Nanobody substitutions against a PTS EIIB type-4 domain-containing protein

The target is a PTS EIIB type-4 domain-containing protein from Bacilli.

Target sequence: MSISFIRVDDRIIHGQVVTRWLSEVEADGVLAVDDAAANDPIISKVLKGAVPSGLKGFVMPVSRVSKRWDDIVGSSKRYFLVAKSPVTLMNLYKEGADFIKEQSKINVGPMSEREGAKKVGPNANVTEDEFKAFKFLSEHGAEVYFQLVPDSKKTSFEDASQNFNN

Starting nanobody sequence: QVQLVESGGGLVQPGGSLRLSCAASGFTFKIIFMTWVRQAPGKGPEWIATILLDGDTLYADSTKGRFTISRDNAKNTLYLQMTSLKPEDTALYYCARAFFYLGGRFLYDYRGPGTQVTVSS

This is the structural model for those sequences.
């Protein structure tokens, strides 16, 4: 299993939260997929620096992850995959990186209040485009669930969809 | 309860050195970005340095090459080694927990009361 965990988090790598999830899964590295962060040396350094000692941190654009996908899947390493948005994951999937085949569960962490976003669960606010992306991932075999930390309440995508369409 | 307690400040002559310490308790120190900030009288806070979880560091241009941030995770202690001190380094120095980086700056959720550094003849 080359992808041990998949998370959507609007902060990408947030040390306290990622560390709590990393205690629940076996991972050799954290792979952050974000075009803007990958193109900013300071943000890349800060995000990599949020990965606990003993693990490797990577920040890559969608295109590089898709190009290297066969190497990632063929590796003996296990990756904690994180993206800022489900739109990033949908784009990655459309570029041929079948991360759902490697890990069917997609954890969703905090998604901030914003213009045009609807609350679908605790600390989870989703725009129309983000909802469409979650739906796309679910229709392609992903189990999307909203849960901040391992001990917190879990909201299914079915419940979030009802809240969004209300 | 989160606590940050700074020490090591004092009066020092120009060109001198000081080592500041920040003793931390009430949280898991090793998973937090730790930061030094200073505030001179009549001025706003000035970010000095941050140390990341992997031990990598970031420095303000004003103190780069003269100040060194470090941490001892076993002792829950943050340090600032200051050398080649100048009168303009006179300020209240405090440590802070940084929880996020946004818009070119760190955001803090807790800071200590600070330790005074005075550089004067």
């Amino acid at each position: 299993m080359s992808i041990s965990f998949i998370r959507v988090d609007d902060r990408i790598i947030h040390g306290q939260v990622v560390t709590r999830w990393l205690s629940e899964v076996e991972a050799d590295g954290v792979l952050a997929v974000d075009d803007a962060a990958a193109n900013d040396p300071i943000i890349s350094k800060v995000l990599k620096g949020a990965v606990p000692s003993g693990l490797k941190g990577f920040v890559m654009p969608v295109s590089r992850v898709s190009k290297r996908w066969d190497d990632i899947v063929g590796s003996s390493k296990r990756y904690f995959l994180v993206a800022k948005s489900p739109v990033t994951l949908m784009n990655l999937y459309k570029e041929g990186a079948d991360f759902i085949k490697e890990q069917s569960k997609i954890n969703v962490g905090p998604m901030s209040e914003r213009e045009g976003a609807k609350k679908v669960g605790p600390n989870a606010n989703v725009t129309e485009d983000e909802f469409k992306a979650f739906k796309f991932l679910s229709e392609h075999g992903a189990e999307v669930y909203f849960q901040l930390v391992p001990d917190s309440k879990k909201t299914s995508f079915e419940d979030a969809s009802q809240n969004f369409n209300n | 309860q989160v606590q940050l307690v700074e020490s090591g400040g004092g009066l020092v002559q120009p060109g001198g050195s000081l080592r500041l310490s920040c003793a931390a308790s009430g949280f898991t120190f090793k998973i937090i970005f730790m930061t030094w900030v200073r505030q001179a009288p009549g001025k706003g806070p000035e970010w000095i340095a941050t140390i990341l979880l992997d031990g990598d560091t970031l420095y303000a241009d004003s103190t780069k090459g003269r100040f060194t941030i470090s941490r001892d995770n076993a002792k829950n202690t943050l340090y600032l080694q200051m050398t080649s001190l100048k009168p303009e380094d006179t300020a209240l120095y405090y440590c802070a927990r940084a929880f996020f980086y946004l818009g070119g700056r760190f955001l803090y959720d807790y800071r200590g009361p600070g330790t005074q550094v005075t550089v004067s003849s």

Everything said here about structures and binding comes from computed predictions, not from measurements.

What happens when the binder's CDR2 loop changes from D to L at position 54? The predicted effect is negative, so the starting sequence remains the working design. Binder D54 rests against target G49, whereas the leucine variant cannot be placed on the target with confidence. One possible reason is that this position is partly exposed to water and suits a polar side chain.

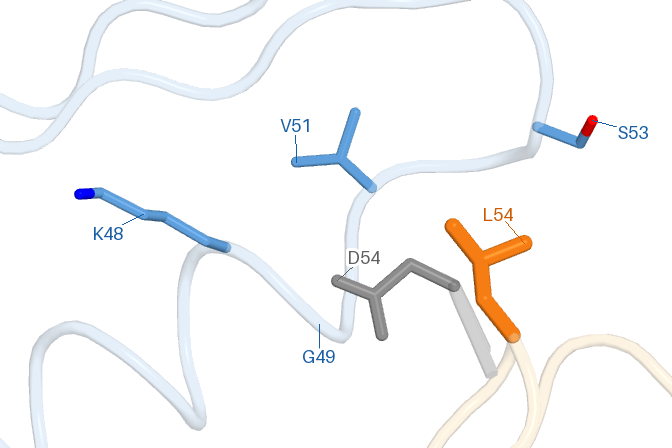
D to L at binder position 54, with the old side chain in gray, the new one in orange, and target K48, G49, V51 and S53 in blue. Throughout, dashed lines are the polar contacts of just the one model drawn; the text counts only contacts that most of the models share.

How does L to G at position 53 fare? It underperforms in silico, and leucine stays. Binder L53 lies against target G49 and A50, and its backbone forms hydrogen bonds with target S53 and the backbone of G49. No reliable pose emerges with glycine, which may both remove useful packing and make the loop too flexible.

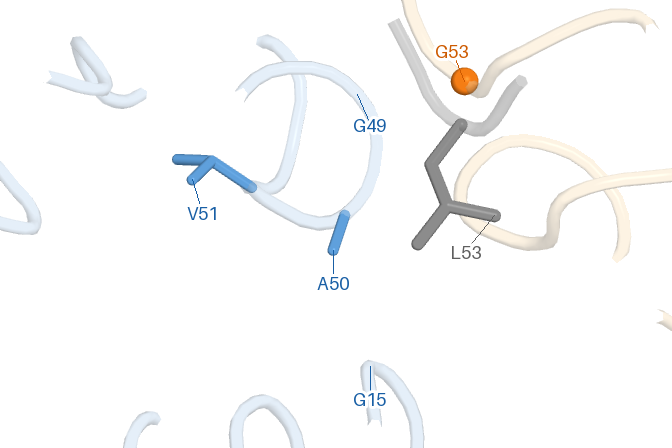
L to G at binder position 53, with target G15, G49, A50 and V51.

What does F to L at position 100, in CDR3, do? The prediction is about level, and the substitution is not kept. Either side chain sits against target R11, which suggests that this contact does not need an aromatic ring.

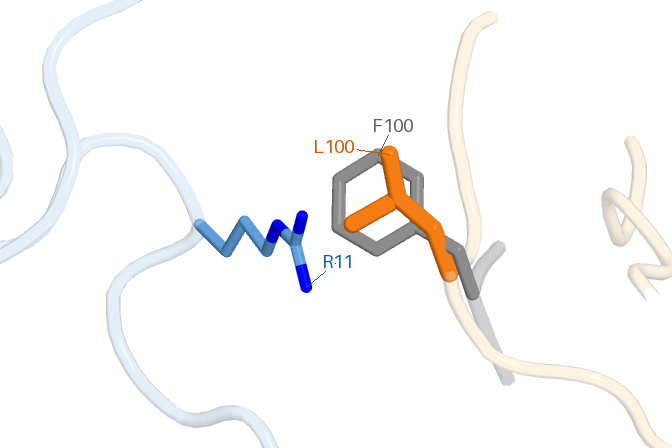
F to L at binder position 100, with target R11.

What follows from T to E at position 57? The variant is inferior by the score and is set aside. Binder T57 hydrogen-bonds to target K45 through its backbone. Glutamate could in principle do the same, but the variant's placement is uncertain, so the contacts do not explain the decline.

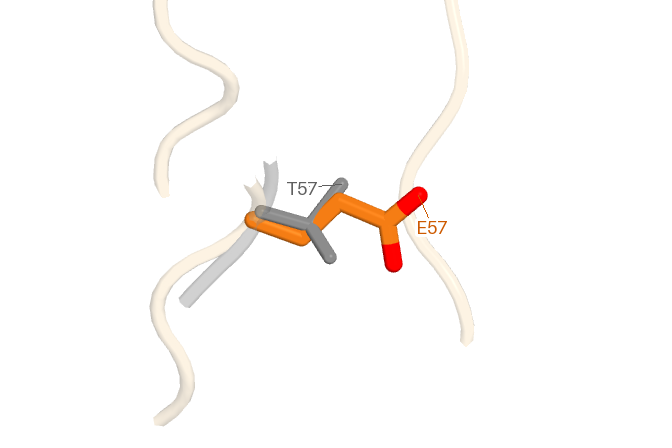
T to E at binder position 57, with no target residue near enough to be drawn.

How does I to Y at position 32, in CDR1, compare? It comes out ahead in the prediction and joins the working design. Binder I32 touches target Q16, and so does Y32. Tyrosine's broad ring and polar hydroxyl may suit the glutamine amide better than a branched hydrocarbon does, although no new hydrogen bond appears.

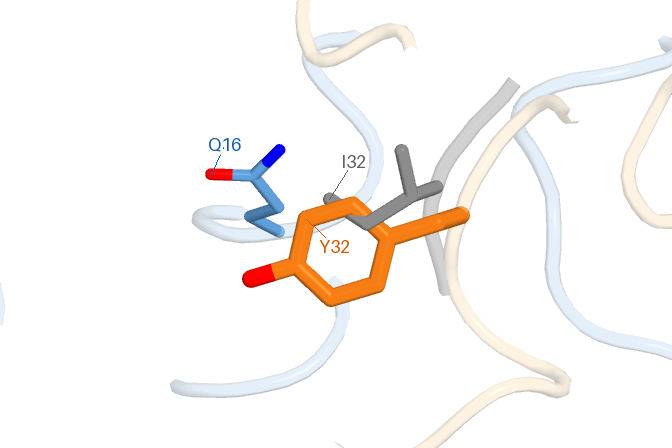
I to Y at binder position 32, with target Q16.

What is the effect of L to F at position 53? This variant is expected to be a much weaker binder, so leucine is retained. In the working design, L53 meets target A50 and makes backbone hydrogen bonds to target G49 and S53. Phenylalanine yields no dependable model of the complex. Its larger, rigid ring probably cannot fit where the two backbones come so close.

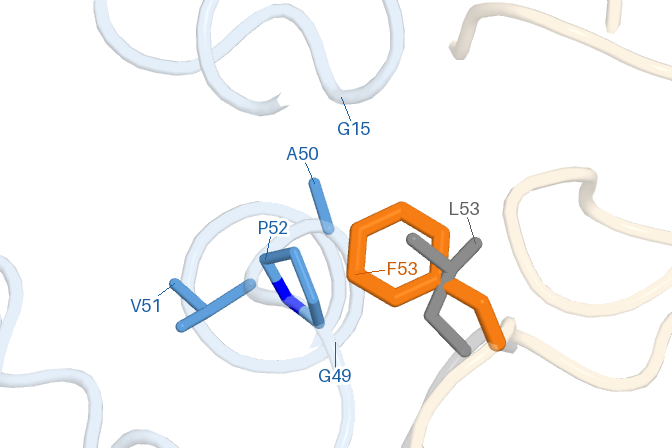
L to F at binder position 53, laid onto the earlier design's pose, with target G15, G49, A50, V51 and P52.

What about T to A at position 57? Alanine outperforms threonine in silico and is carried forward. The hydrogen bond from the binder's backbone to target K45 is present before and after, so the contacts leave the gain unexplained. Together with the glutamate round, the result suggests a preference for a small, uncharged side chain.

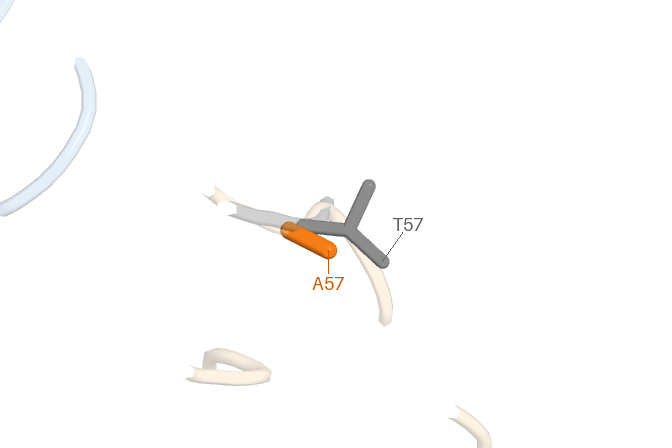
T to A at binder position 57, with no target residue within drawing distance.

Where does F to Q at position 100 leave the design? The predicted effect is positive, and glutamine enters the working design. Binder Q100 keeps the contact with target R11, while the backbone of neighbouring binder F99 gains a hydrogen bond to that arginine. Since leucine makes little difference here, the benefit may come from placing a polar side chain beside the charged group.

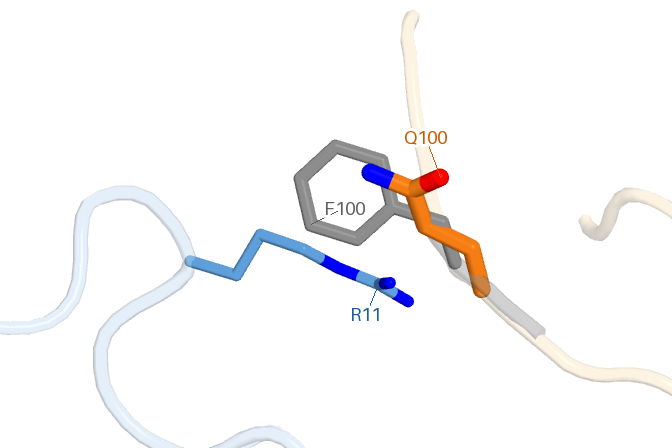
F to Q at binder position 100, with target R11.

What comes of D to E at position 54? The two designs are roughly tied by the score, so aspartate stays. Where binder D54 touches target G49, the longer E54 reaches target S53 and hydrogen-bonds to its backbone. Elsewhere, binder L58 gains contact with target V46, but binder F99 loses its hydrogen bond to target R11. These gains and losses may cancel.

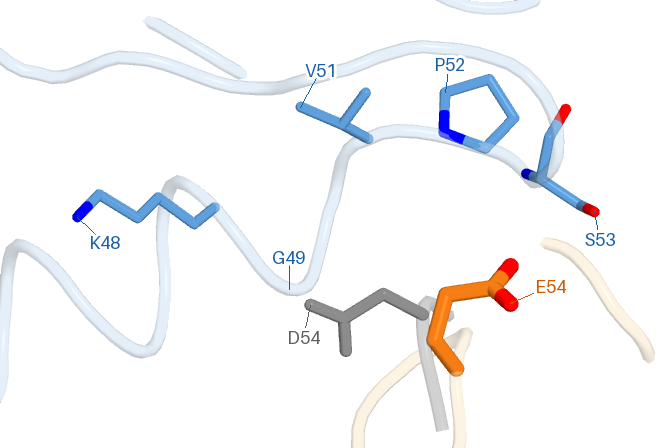
D to E at binder position 54, with target K48, G49, V51, P52 and S53.

How does the design respond to L to N at position 58? It comes out far behind in the prediction, and the substitution is dropped. Binder L58 leans on target K45, while the asparagine variant finds no convincing position on the target. Leucine plausibly covers the hydrocarbon stretch of the lysine, which a polar amide would do poorly.

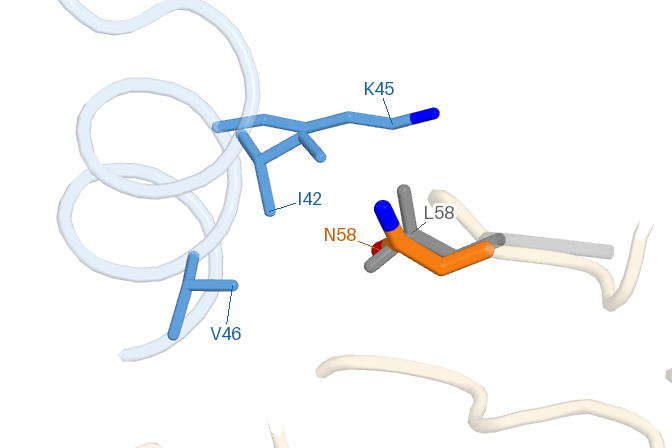
L to N at binder position 58, with target I42, K45 and V46.

What happens with Y to D at position 101? The predicted effect is strongly negative, and tyrosine remains. Binder Y101 covers target I42 and V46, a hydrophobic patch on a helix. With aspartate, the modelled complex is too uncertain to read. A short, charged side chain would probably leave the patch uncovered and be costly to bury.

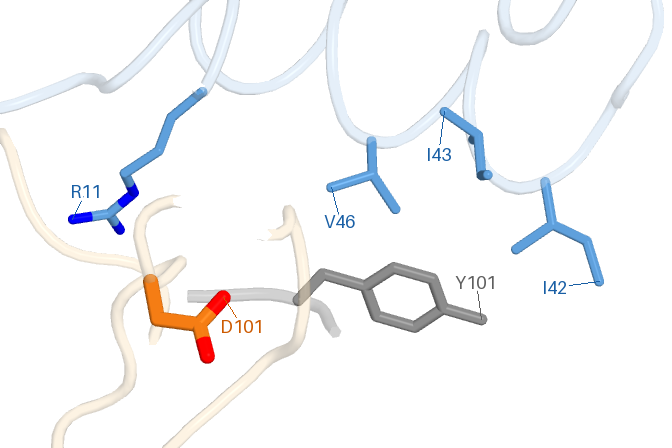
Y to D at binder position 101, laid onto the earlier design's pose, with target R11, I42, I43 and V46.

How does D to E at position 56 turn out? The predicted effect is about neutral, and the working design is unchanged. Both acids lie against target K45 and form a salt bridge with it. The flexible lysine seems to accommodate either length.

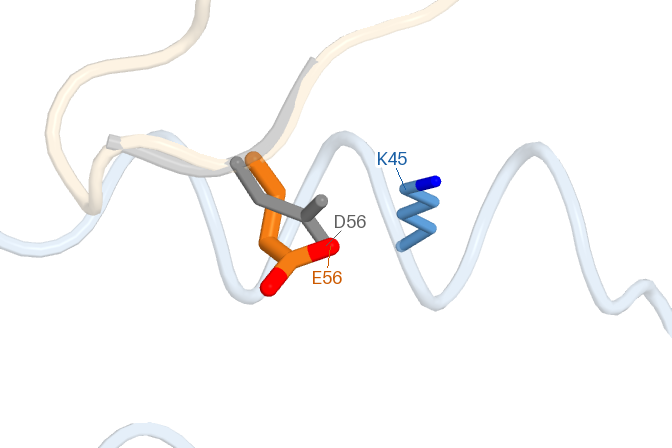
D to E at binder position 56, with target K45.

What does D to N at position 54 bring? The variant is superior by the score and becomes the working design. Binder N54 rests against target G49, just as aspartate does. Binder L58 gains contact with target V46, while binder D56 loses its salt bridge to target K45. With leucine behind and glutamate level, position 54 appears to favor polarity, preferably without charge, though the shifts nearby may also contribute.

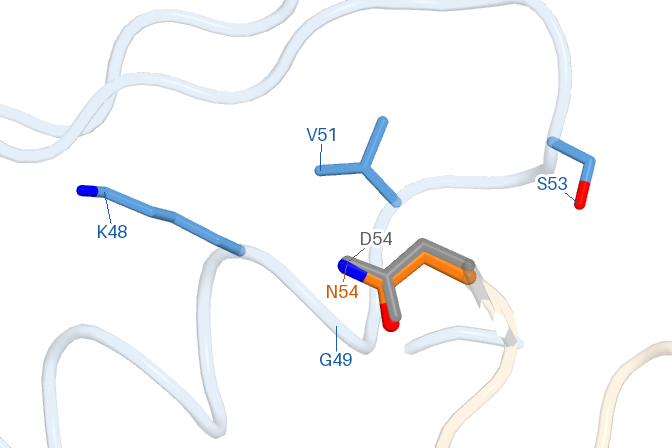
D to N at binder position 54, with target K48, G49, V51 and S53.

What results from Y to E at position 32? The variant is expected to be a weaker binder, so tyrosine is kept. Binder Y32 sits against target Q16, which E32 only grazes. Binder N54 gains a hydrogen bond between its backbone and that of target G49, but binder L58 and Q100 lose their contacts with target V46 and R11, respectively. The ring may help seat the whole interface.

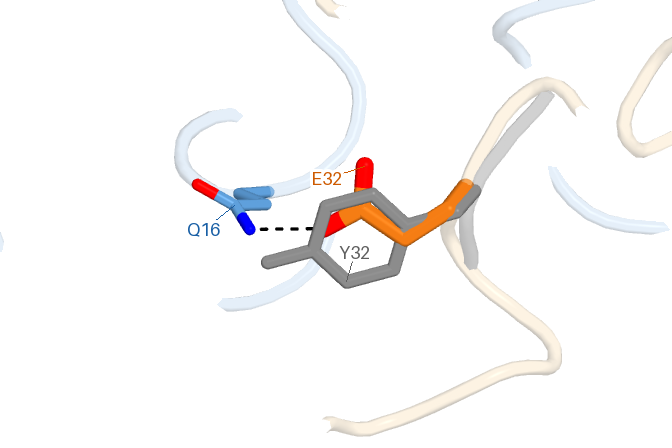
Y to E at binder position 32, with target Q16.

How does L to T at position 53 compare? It underperforms in silico and is not adopted. Both residues touch target A50 and share a backbone hydrogen bond with target G49. Binder N54 gains its own backbone bond to G49, while binder L58 loses contact with target V46. The contacts at position 53 do not explain the decline, but the glycine, phenylalanine and threonine rounds together suggest that leucine's size and hydrophobicity fit best.

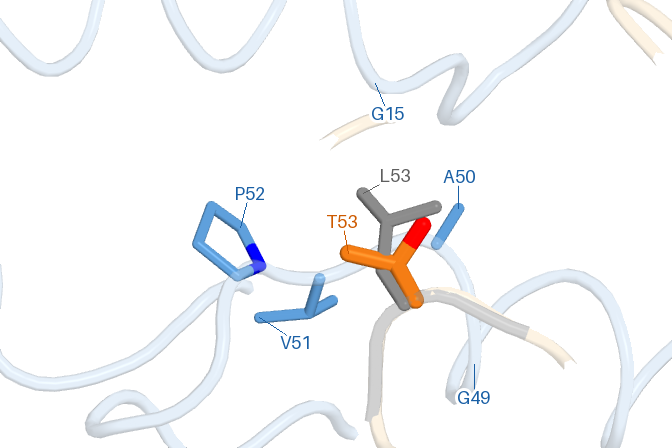
L to T at binder position 53, with target G15, G49, A50, V51 and P52.

Which design is best overall? It is the one combining I to Y at position 32, D to N at position 54, T to A at position 57 and F to Q at position 100. It comes out far ahead of the start in the prediction, and its interface is modelled with confidence.

Final nanobody sequence: QVQLVESGGGLVQPGGSLRLSCAASGFTFKIYFMTWVRQAPGKGPEWIATILLNGDALYADSTKGRFTISRDNAKNTLYLQMTSLKPEDTALYYCARAFQYLGGRFLYDYRGPGTQVTVSS

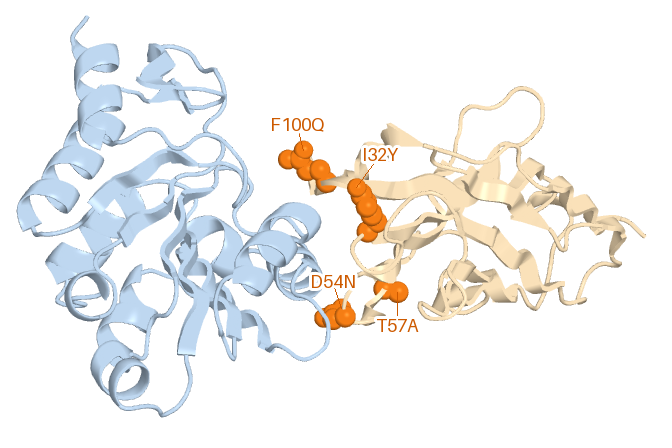
The whole final complex, with the target in pale blue, the binder in pale orange and the side chains that differ from the start as orange spheres.

What does this target want from a binder? The predictions favor hydrophobic cover along the target's helical surface from I42 to A50, with binder Y101 on target I42 and V46, binder L58 beside target K45 and V46, and binder L53 on target A50, backed by a backbone hydrogen bond to target G49. The largest predicted losses occur at these three binder positions. Binder F33, L52 and F106 also touch this surface, and binder I31 touches target Q16, but their importance is untested.

Around that core, the predictions favor tyrosine at binder position 32 against target Q16, neutral amides at positions 54 and 100 beside target G49 and R11, and a small residue at position 57, whose backbone meets target K45. Either acid serves at position 56, and the best design does without its salt bridge. The predictions argue against shrinking or enlarging the leucine at 53, putting a hydrophobic leucine at 54 or a polar asparagine at 58, and placing an acid at 32, 57 or 101.